# Designing an antibody Fv against a Bradyrhizobium HicB-like antitoxin

This site asks a binder to cover exposed hydrophobic side chains while satisfying the glutamates and backbone polar groups between them. It lies on a HicB-like antitoxin domain-containing protein from Bradyrhizobium and is built mostly from loops, with a short strand and part of a helix. All structures and binding outcomes here come from computation, and none is an experimental measurement.

Target sequence: MDVTYYVALPFVIADDGLAAGEAVECLSANAAVMRAEALSRKPGCAGAVAFSRTGDPSSGDFSDAKLIRKFGEVPDDLSTL

Starting Fv: VH: QVQLQESGPGLVKPSETLSLTCTVSGFSSTGKLGHWVRQAPGKGLEWLGVIDLGGSQNYNTPFTSRLTISVDTSKNQFSLKLSSVTAADTAVYYCARGSFLTLEHWGQGTLVTVSS VL: EIVLTQSPDFQSVTPKEKVTITCRASQSVSTNLHWYQQKPDQSPKLLIKHASTLESGIPSRFSGSGSGTDFTLTINSLEAEDAATYYCQQSQDPQFTFGQGTKLEIK

Co-folded model of the target and the binder:
């Protein structure tokens, strides 16, 4: 059976666009949304996303990230999460 | 090279509240979950609960009425309070930093004895 | 609640021999079963995650297998330093549970 985990991921301004900052693990979708919103307001942070992923951690075969919410400036293509 | 250290009183009287703090160091302590696990003398491991950076918790069901886990991100700390203790709560208490799957880094543990 | 039952509770073992410890779950945990080692007077240490993935820095004599309800930890050529108590843990349910432990001692 698969497991689902939740992440809030901030993005900061880099030379040629946006770079991902330190991912934050959260216990629920709502917790990830609240954390992403809070991260997006910090100085130096351009934006953030809350997402989930479901899959088998032992094989590394997770589904694509399922976007839950975005805040501020985030990359147009989030498939690399 | 994450390091965790439990601190708090080693002796607690019955019916009082057991209170412990875990201090996380080594680099940024953000991003991972904080867990508490205990081990009664000569017994196995018992998971107590987990907290995320935003303060959301999940407790082992038998403890939900007595257990509070909290986080203080400004101090890189998370804490345990267990109310109404009895001799059955005598154990080594471990804090651990982990994921939603595993407990990757453990503190050294601190013995808490519940005795009159 | 997912109950994990380990077997045996205790085993006295000879160095260089192969040792097998089992963990049985009360309902399927898929591959969300992990193994820890606790040496005397020490904290637990993660050995194997996701049933079979060896944690970084763990000797290759340790291996894990299984899925669903039946899991095995194997030590292929026992070393004296492997005397410890071994625990399985499941993460299929957010309410983590541990097995009761298997103690290995050296003959």

The prefixes H: and L: mark the binder's heavy and light chains, and unprefixed residues belong to the target. Numbering is sequential along each chain. Each round modifies the best design so far.

## CDR-H1 and CDR-H2 along the Glu22 to Leu27 loop

Round 1 tries H:Gly31Gln + H:Ser56Ala. The glycine makes a backbone-to-backbone hydrogen bond with Glu25, while the serine only grazes Leu27 and Ala31. The variant ranks lower than the start and is dropped. The model cannot place it reliably, so there are no new contacts to interpret, and neither mutation can be blamed alone.

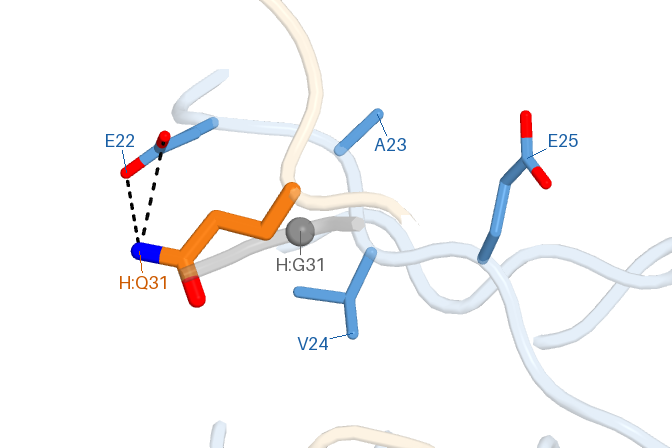
H:Gly31Gln beside Glu22, Ala23, Val24 and Glu25, with the old side chain gray, the new one orange and target residues blue. Each close-up shows one of several predicted models, with close polar atoms joined by dashes; some don't hold up in repeat predictions, and the text doesn't count them.

Round 2 makes H:Ser56Phe alone, at that same light contact with Leu27 and Ala31. Predicted affinity decreases, and again no dependable binding geometry emerges. The edge of the interface may lack room for an aromatic ring here.

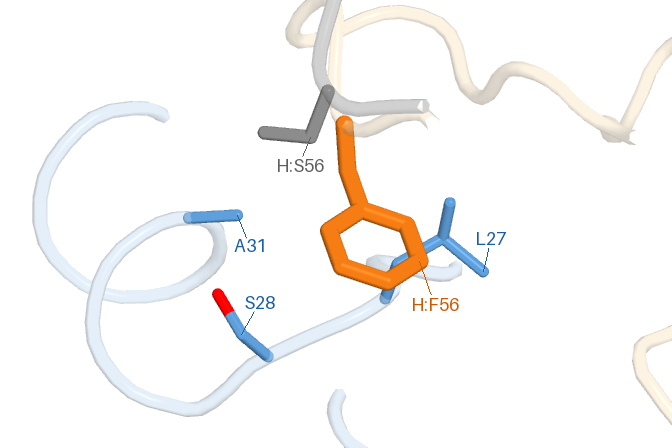
H:Ser56Phe, laid onto the earlier design's pose, near Leu27, Ser28 and Ala31.

In round 3, H:Gly31Pro replaces the glycine that bonds to the Glu25 backbone. This design is less likely to bind, by the model, and its placement is uncertain. Proline has no amide hydrogen and restricts backbone angles, either of which could disturb the pairing with Glu25.

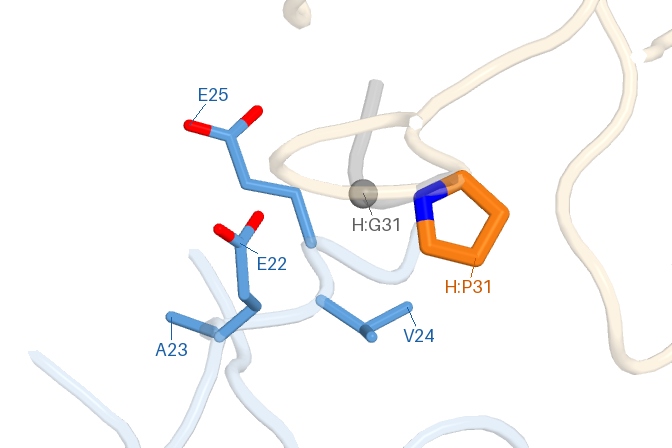
H:Gly31Pro with the target segment from Glu22 to Glu25.

## CDR-H3 and CDR-L1 around Val3, Tyr5 and Pro57

Round 4 introduces H:Phe100Asp. The phenylalanine ring rests against Val3 and Tyr5, and its backbone hydrogen bonds to Glu25. The variant ranks lower, leaving the start as the best design so far. No trustworthy complex is predicted, but a short carboxylate would plausibly cover these side chains poorly and be repelled by Glu25.

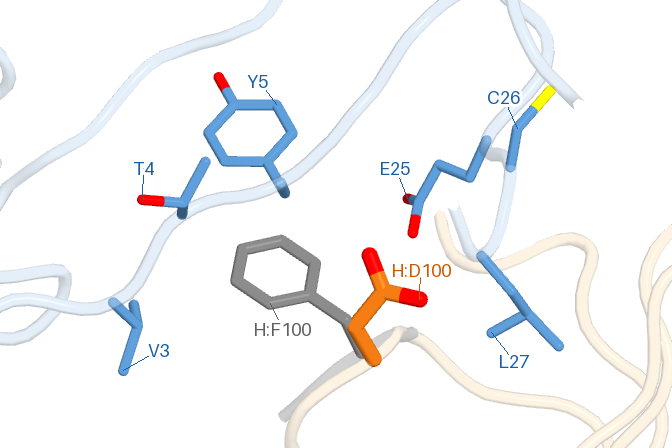
H:Phe100Asp, superimposed on the earlier design's pose, near Val3, Thr4, Tyr5 and Glu25.

Round 5 combines H:Gln57Thr + L:Asn32Leu. The glutamine, in CDR-H2, brushes Leu27, and the asparagine makes marginal contact with Met1, Val3 and Pro57. Predicted affinity increases, and both mutations are carried forward. L:Leu32 now packs against Val3 and Pro57, H:Thr57 still only brushes Leu27, and L:Thr31 loses its hydrogen bond to Ser58. Matching a nonpolar side chain to a nonpolar patch is a likely benefit, although neither mutation is tested separately.

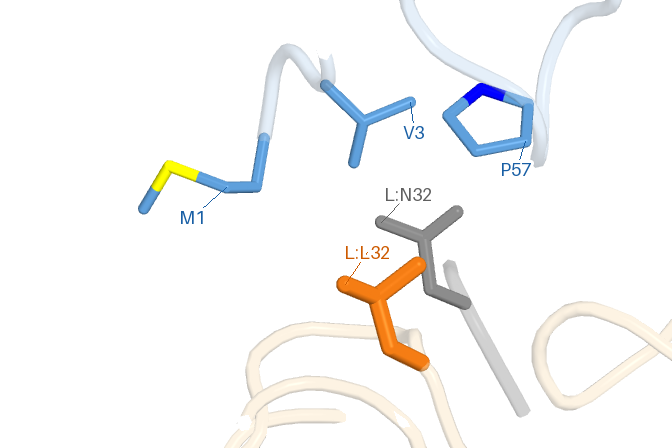
L:Asn32Leu with Met1, Val3 and Pro57.

Round 6 tests H:Phe100Lys, again replacing the ring that lies on Val3 and Tyr5. The design ranks far higher and becomes the best design so far. Lysine keeps that packing and the backbone bond to Glu25, and adds a hydrogen bond to the Thr4 backbone. Its neighbor H:Leu101 also gains contact with Val3. The lysine's methylene groups probably stand in for the ring while its amine reaches a backbone carbonyl. A positive charge may also suit the vicinity of Glu25, consistent with the aspartate result.

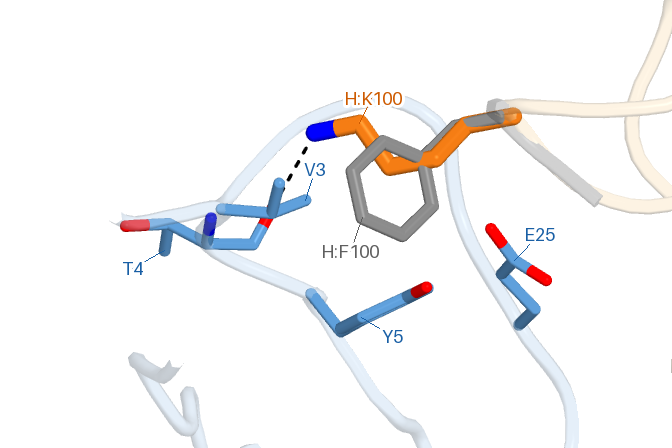
H:Phe100Lys among Val3, Thr4, Tyr5 and Glu25.

## CDR-H1 and CDR-H2 near Ala23 and Val24

Round 7 applies H:Gly31Pro to the updated design, where the glycine still pairs with the Glu25 backbone. Predicted affinity decreases sharply. Proline settles against Ala23, and the hydrogen bond to Glu25 is gone. The added nonpolar contact appears to be a poor substitute for backbone pairing.

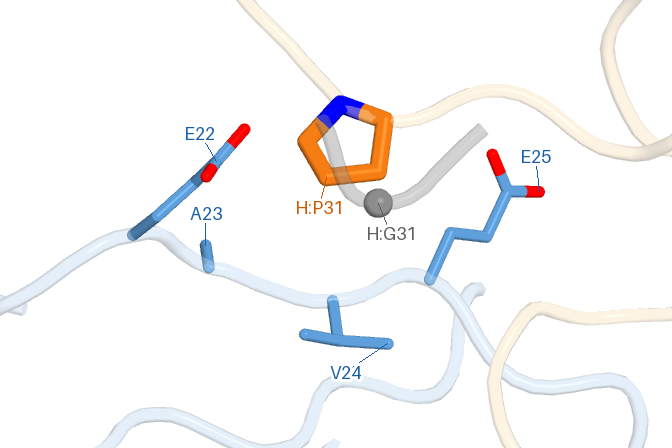
H:Gly31Pro next to Glu22, Ala23, Val24 and Glu25.

Round 8 makes H:Leu53Ala, shortening a side chain that sits against Val24. The variant ranks higher, and the mutation is kept. Alanine only skims Val24 and Arg35, so the contacts do not explain the gain. A small residue might let CDR-H2 sit with less strain.

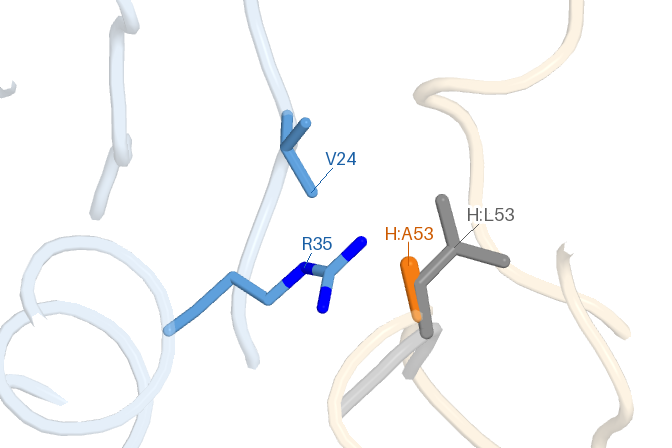
H:Leu53Ala with Val24 and Arg35.

Round 9 tries H:Gly34Asp, at a position with no persistent target contact. By the model, the result is less likely to bind, and glycine stays. Aspartate does not engage the target either, so the cause may be internal, such as crowding or an unsatisfied charge at the base of CDR-H1.

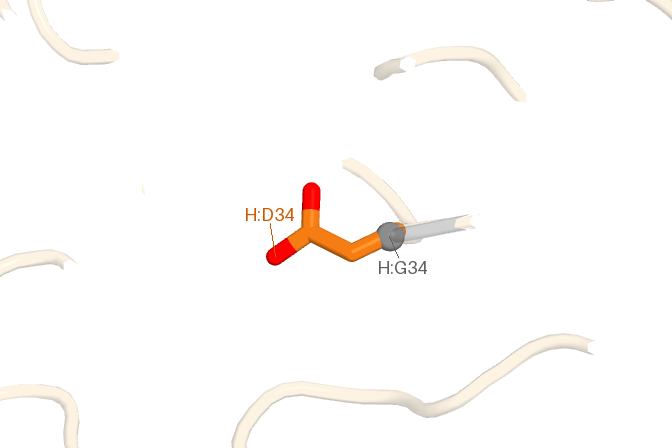
H:Gly34Asp, with no target residue close enough to be drawn.

## The heavy-chain loops facing Tyr5, the glutamates and Arg35

In round 10, H:Leu101Tyr replaces the leucine that covers Val3 and Pro57. It ranks lower than the best design so far. Tyrosine lies against Val3 and Tyr5 and bonds to the Thr4 backbone, while H:Lys100 loses those very interactions. The tyrosine seems to displace its neighbor and give up Pro57 in doing so, which shows why a residue's new contacts must be weighed against losses around it.

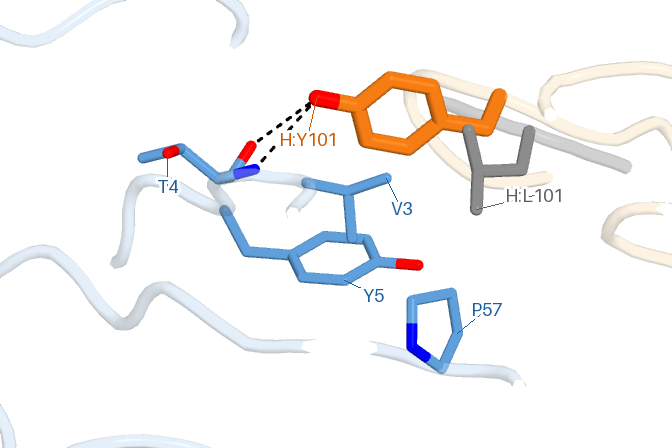
H:Leu101Tyr with Val3, Thr4, Tyr5 and Pro57.

Round 11 pairs H:Ser29Arg + H:Ser99His. The first serine lightly touches Glu22, and the second Tyr5 and Glu25. There is a large decrease in predicted affinity. H:Arg29 remains only loosely in touch with Glu22, whereas H:His99 packs against Glu25 and hydrogen bonds to it. These contacts do not account for the loss. Added bulk could strain either loop, but the two effects cannot be separated.

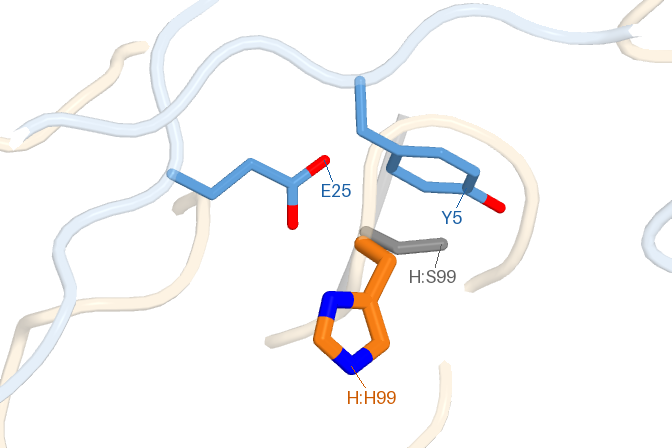
H:Ser99His beside Tyr5 and Glu25.

Round 12 tests H:Thr30Val + H:Ala53Thr. H:Thr30 hydrogen bonds to Glu22, and H:Ala53 just reaches Val24 and Arg35. The pair ranks lower and is set aside. Valine, similar to threonine in shape but without a hydroxyl, loses the Glu22 bond, while H:Thr53 rests on Val24 and bonds to Arg35. The cost could come from the lost bond, from renewed bulk at H:53, or from both.

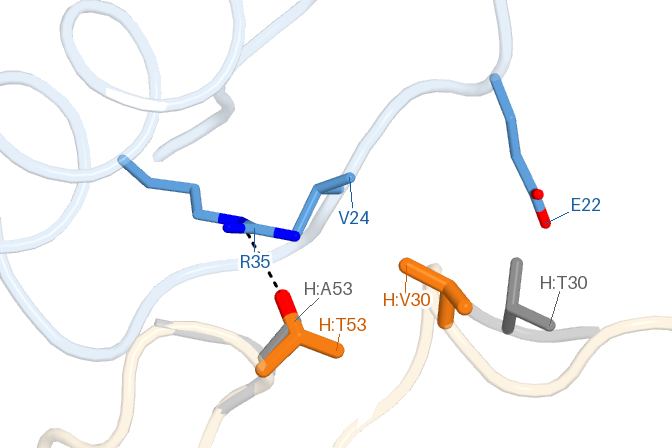
H:Thr30Val + H:Ala53Thr with Glu22, Val24 and Arg35.

Round 13 introduces H:Gly54Lys + H:Lys100Ile. The glycine grazes Arg35, while H:Lys100 covers Val3 and Tyr5 and hydrogen bonds with Thr4 and Glu25. The model rates this design far less likely to bind and gives it no reliable placement. Isoleucine's side chain cannot bond to Thr4, and a lysine near Arg35 may be repelled, so either mutation could contribute.

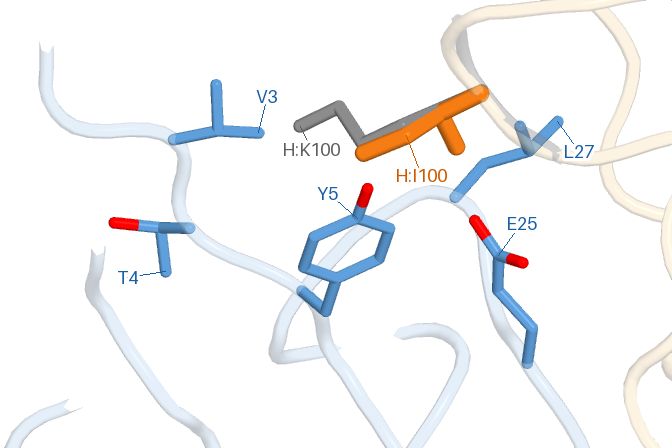
H:Lys100Ile, laid onto the earlier design's pose, near Val3, Thr4, Tyr5 and Glu25.

## The contacts at Leu27 and Met1

Round 14 makes H:Val50Lys + H:Ser99Lys. The valine packs against Leu27, and the serine sits at the fringe of Tyr5 and Glu25. The variant ranks far lower, with no well-defined complex. Long, charged side chains may be hard to bury at either position, though their separate costs are unknown.

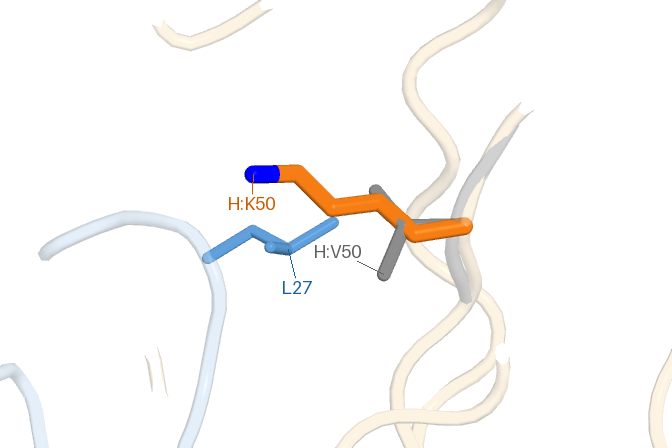
H:Val50Lys, superimposed on the earlier design's pose, beside Leu27.

Round 15 tries L:Gln92His in CDR-L3. The glutamine touches Met1 in the starting complex but has no lasting target contact in the best design so far. Predicted affinity is essentially unchanged, and the mutation is not adopted. Histidine packs against Met1, and H:Leu101 gains contact with Tyr5. The target's N-terminus may be too mobile for contact there to add much.

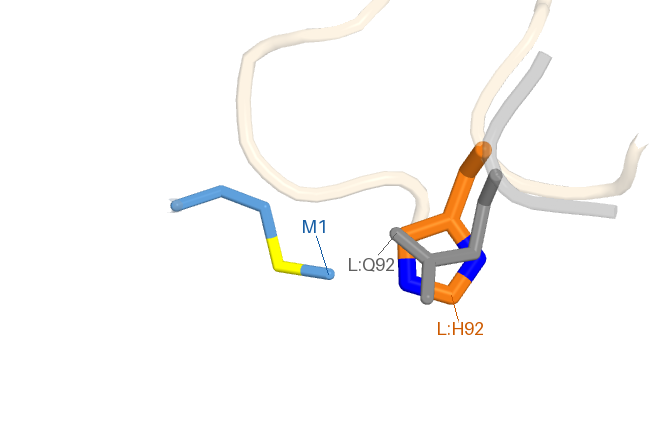
L:Gln92His beside Met1.

## The interface as a whole

The best design overall comes from round 8 and carries H:Leu53Ala + H:Gln57Thr + H:Phe100Lys + L:Asn32Leu. It ranks far higher than the start, and its interface is predicted with confidence.

Final Fv: VH: QVQLQESGPGLVKPSETLSLTCTVSGFSSTGKLGHWVRQAPGKGLEWLGVIDAGGSTNYNTPFTSRLTISVDTSKNQFSLKLSSVTAADTAVYYCARGSKLTLEHWGQGTLVTVSS VL: EIVLTQSPDFQSVTPKEKVTITCRASQSVSTLLHWYQQKPDQSPKLLIKHASTLESGIPSRFSGSGSGTDFTLTINSLEAEDAATYYCQQSQDPQFTFGQGTKLEIK

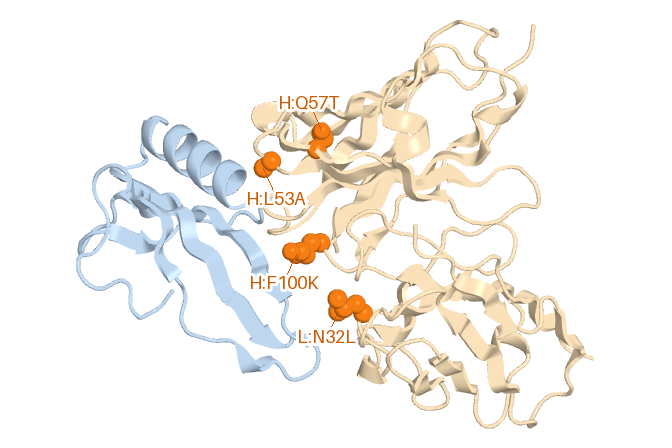
The final complex, with the target pale blue, the binder pale orange and side chains that differ from the start as orange spheres.

The predictions favor a binder that combines nonpolar packing with hydrogen bonds to the target's backbone. Lysine at H:100 does both, lying across Val3 and Tyr5 while reaching Thr4. Beside it, leucines at H:101 and L:32 together cover the Val3 and Pro57 patch, and L:His50 meets Pro57 and Ser58.

Along the target's Glu22 to Leu27 loop, the favored design keeps glycine at H:31 for backbone pairing with Glu25 and a hydroxyl at H:30 for Glu22. Nonpolar H:Leu33 and H:Val50 cover Leu27, while H:Asp52 bonds to its backbone. Alanine is preferred to leucine at H:53.

The predictions argue against proline at H:31, aspartate at H:34 or H:100, phenylalanine at H:56 and tyrosine at H:101. Larger or positively charged residues at H:29, H:50, H:54 and H:99 also look risky, although that evidence comes only from paired mutations.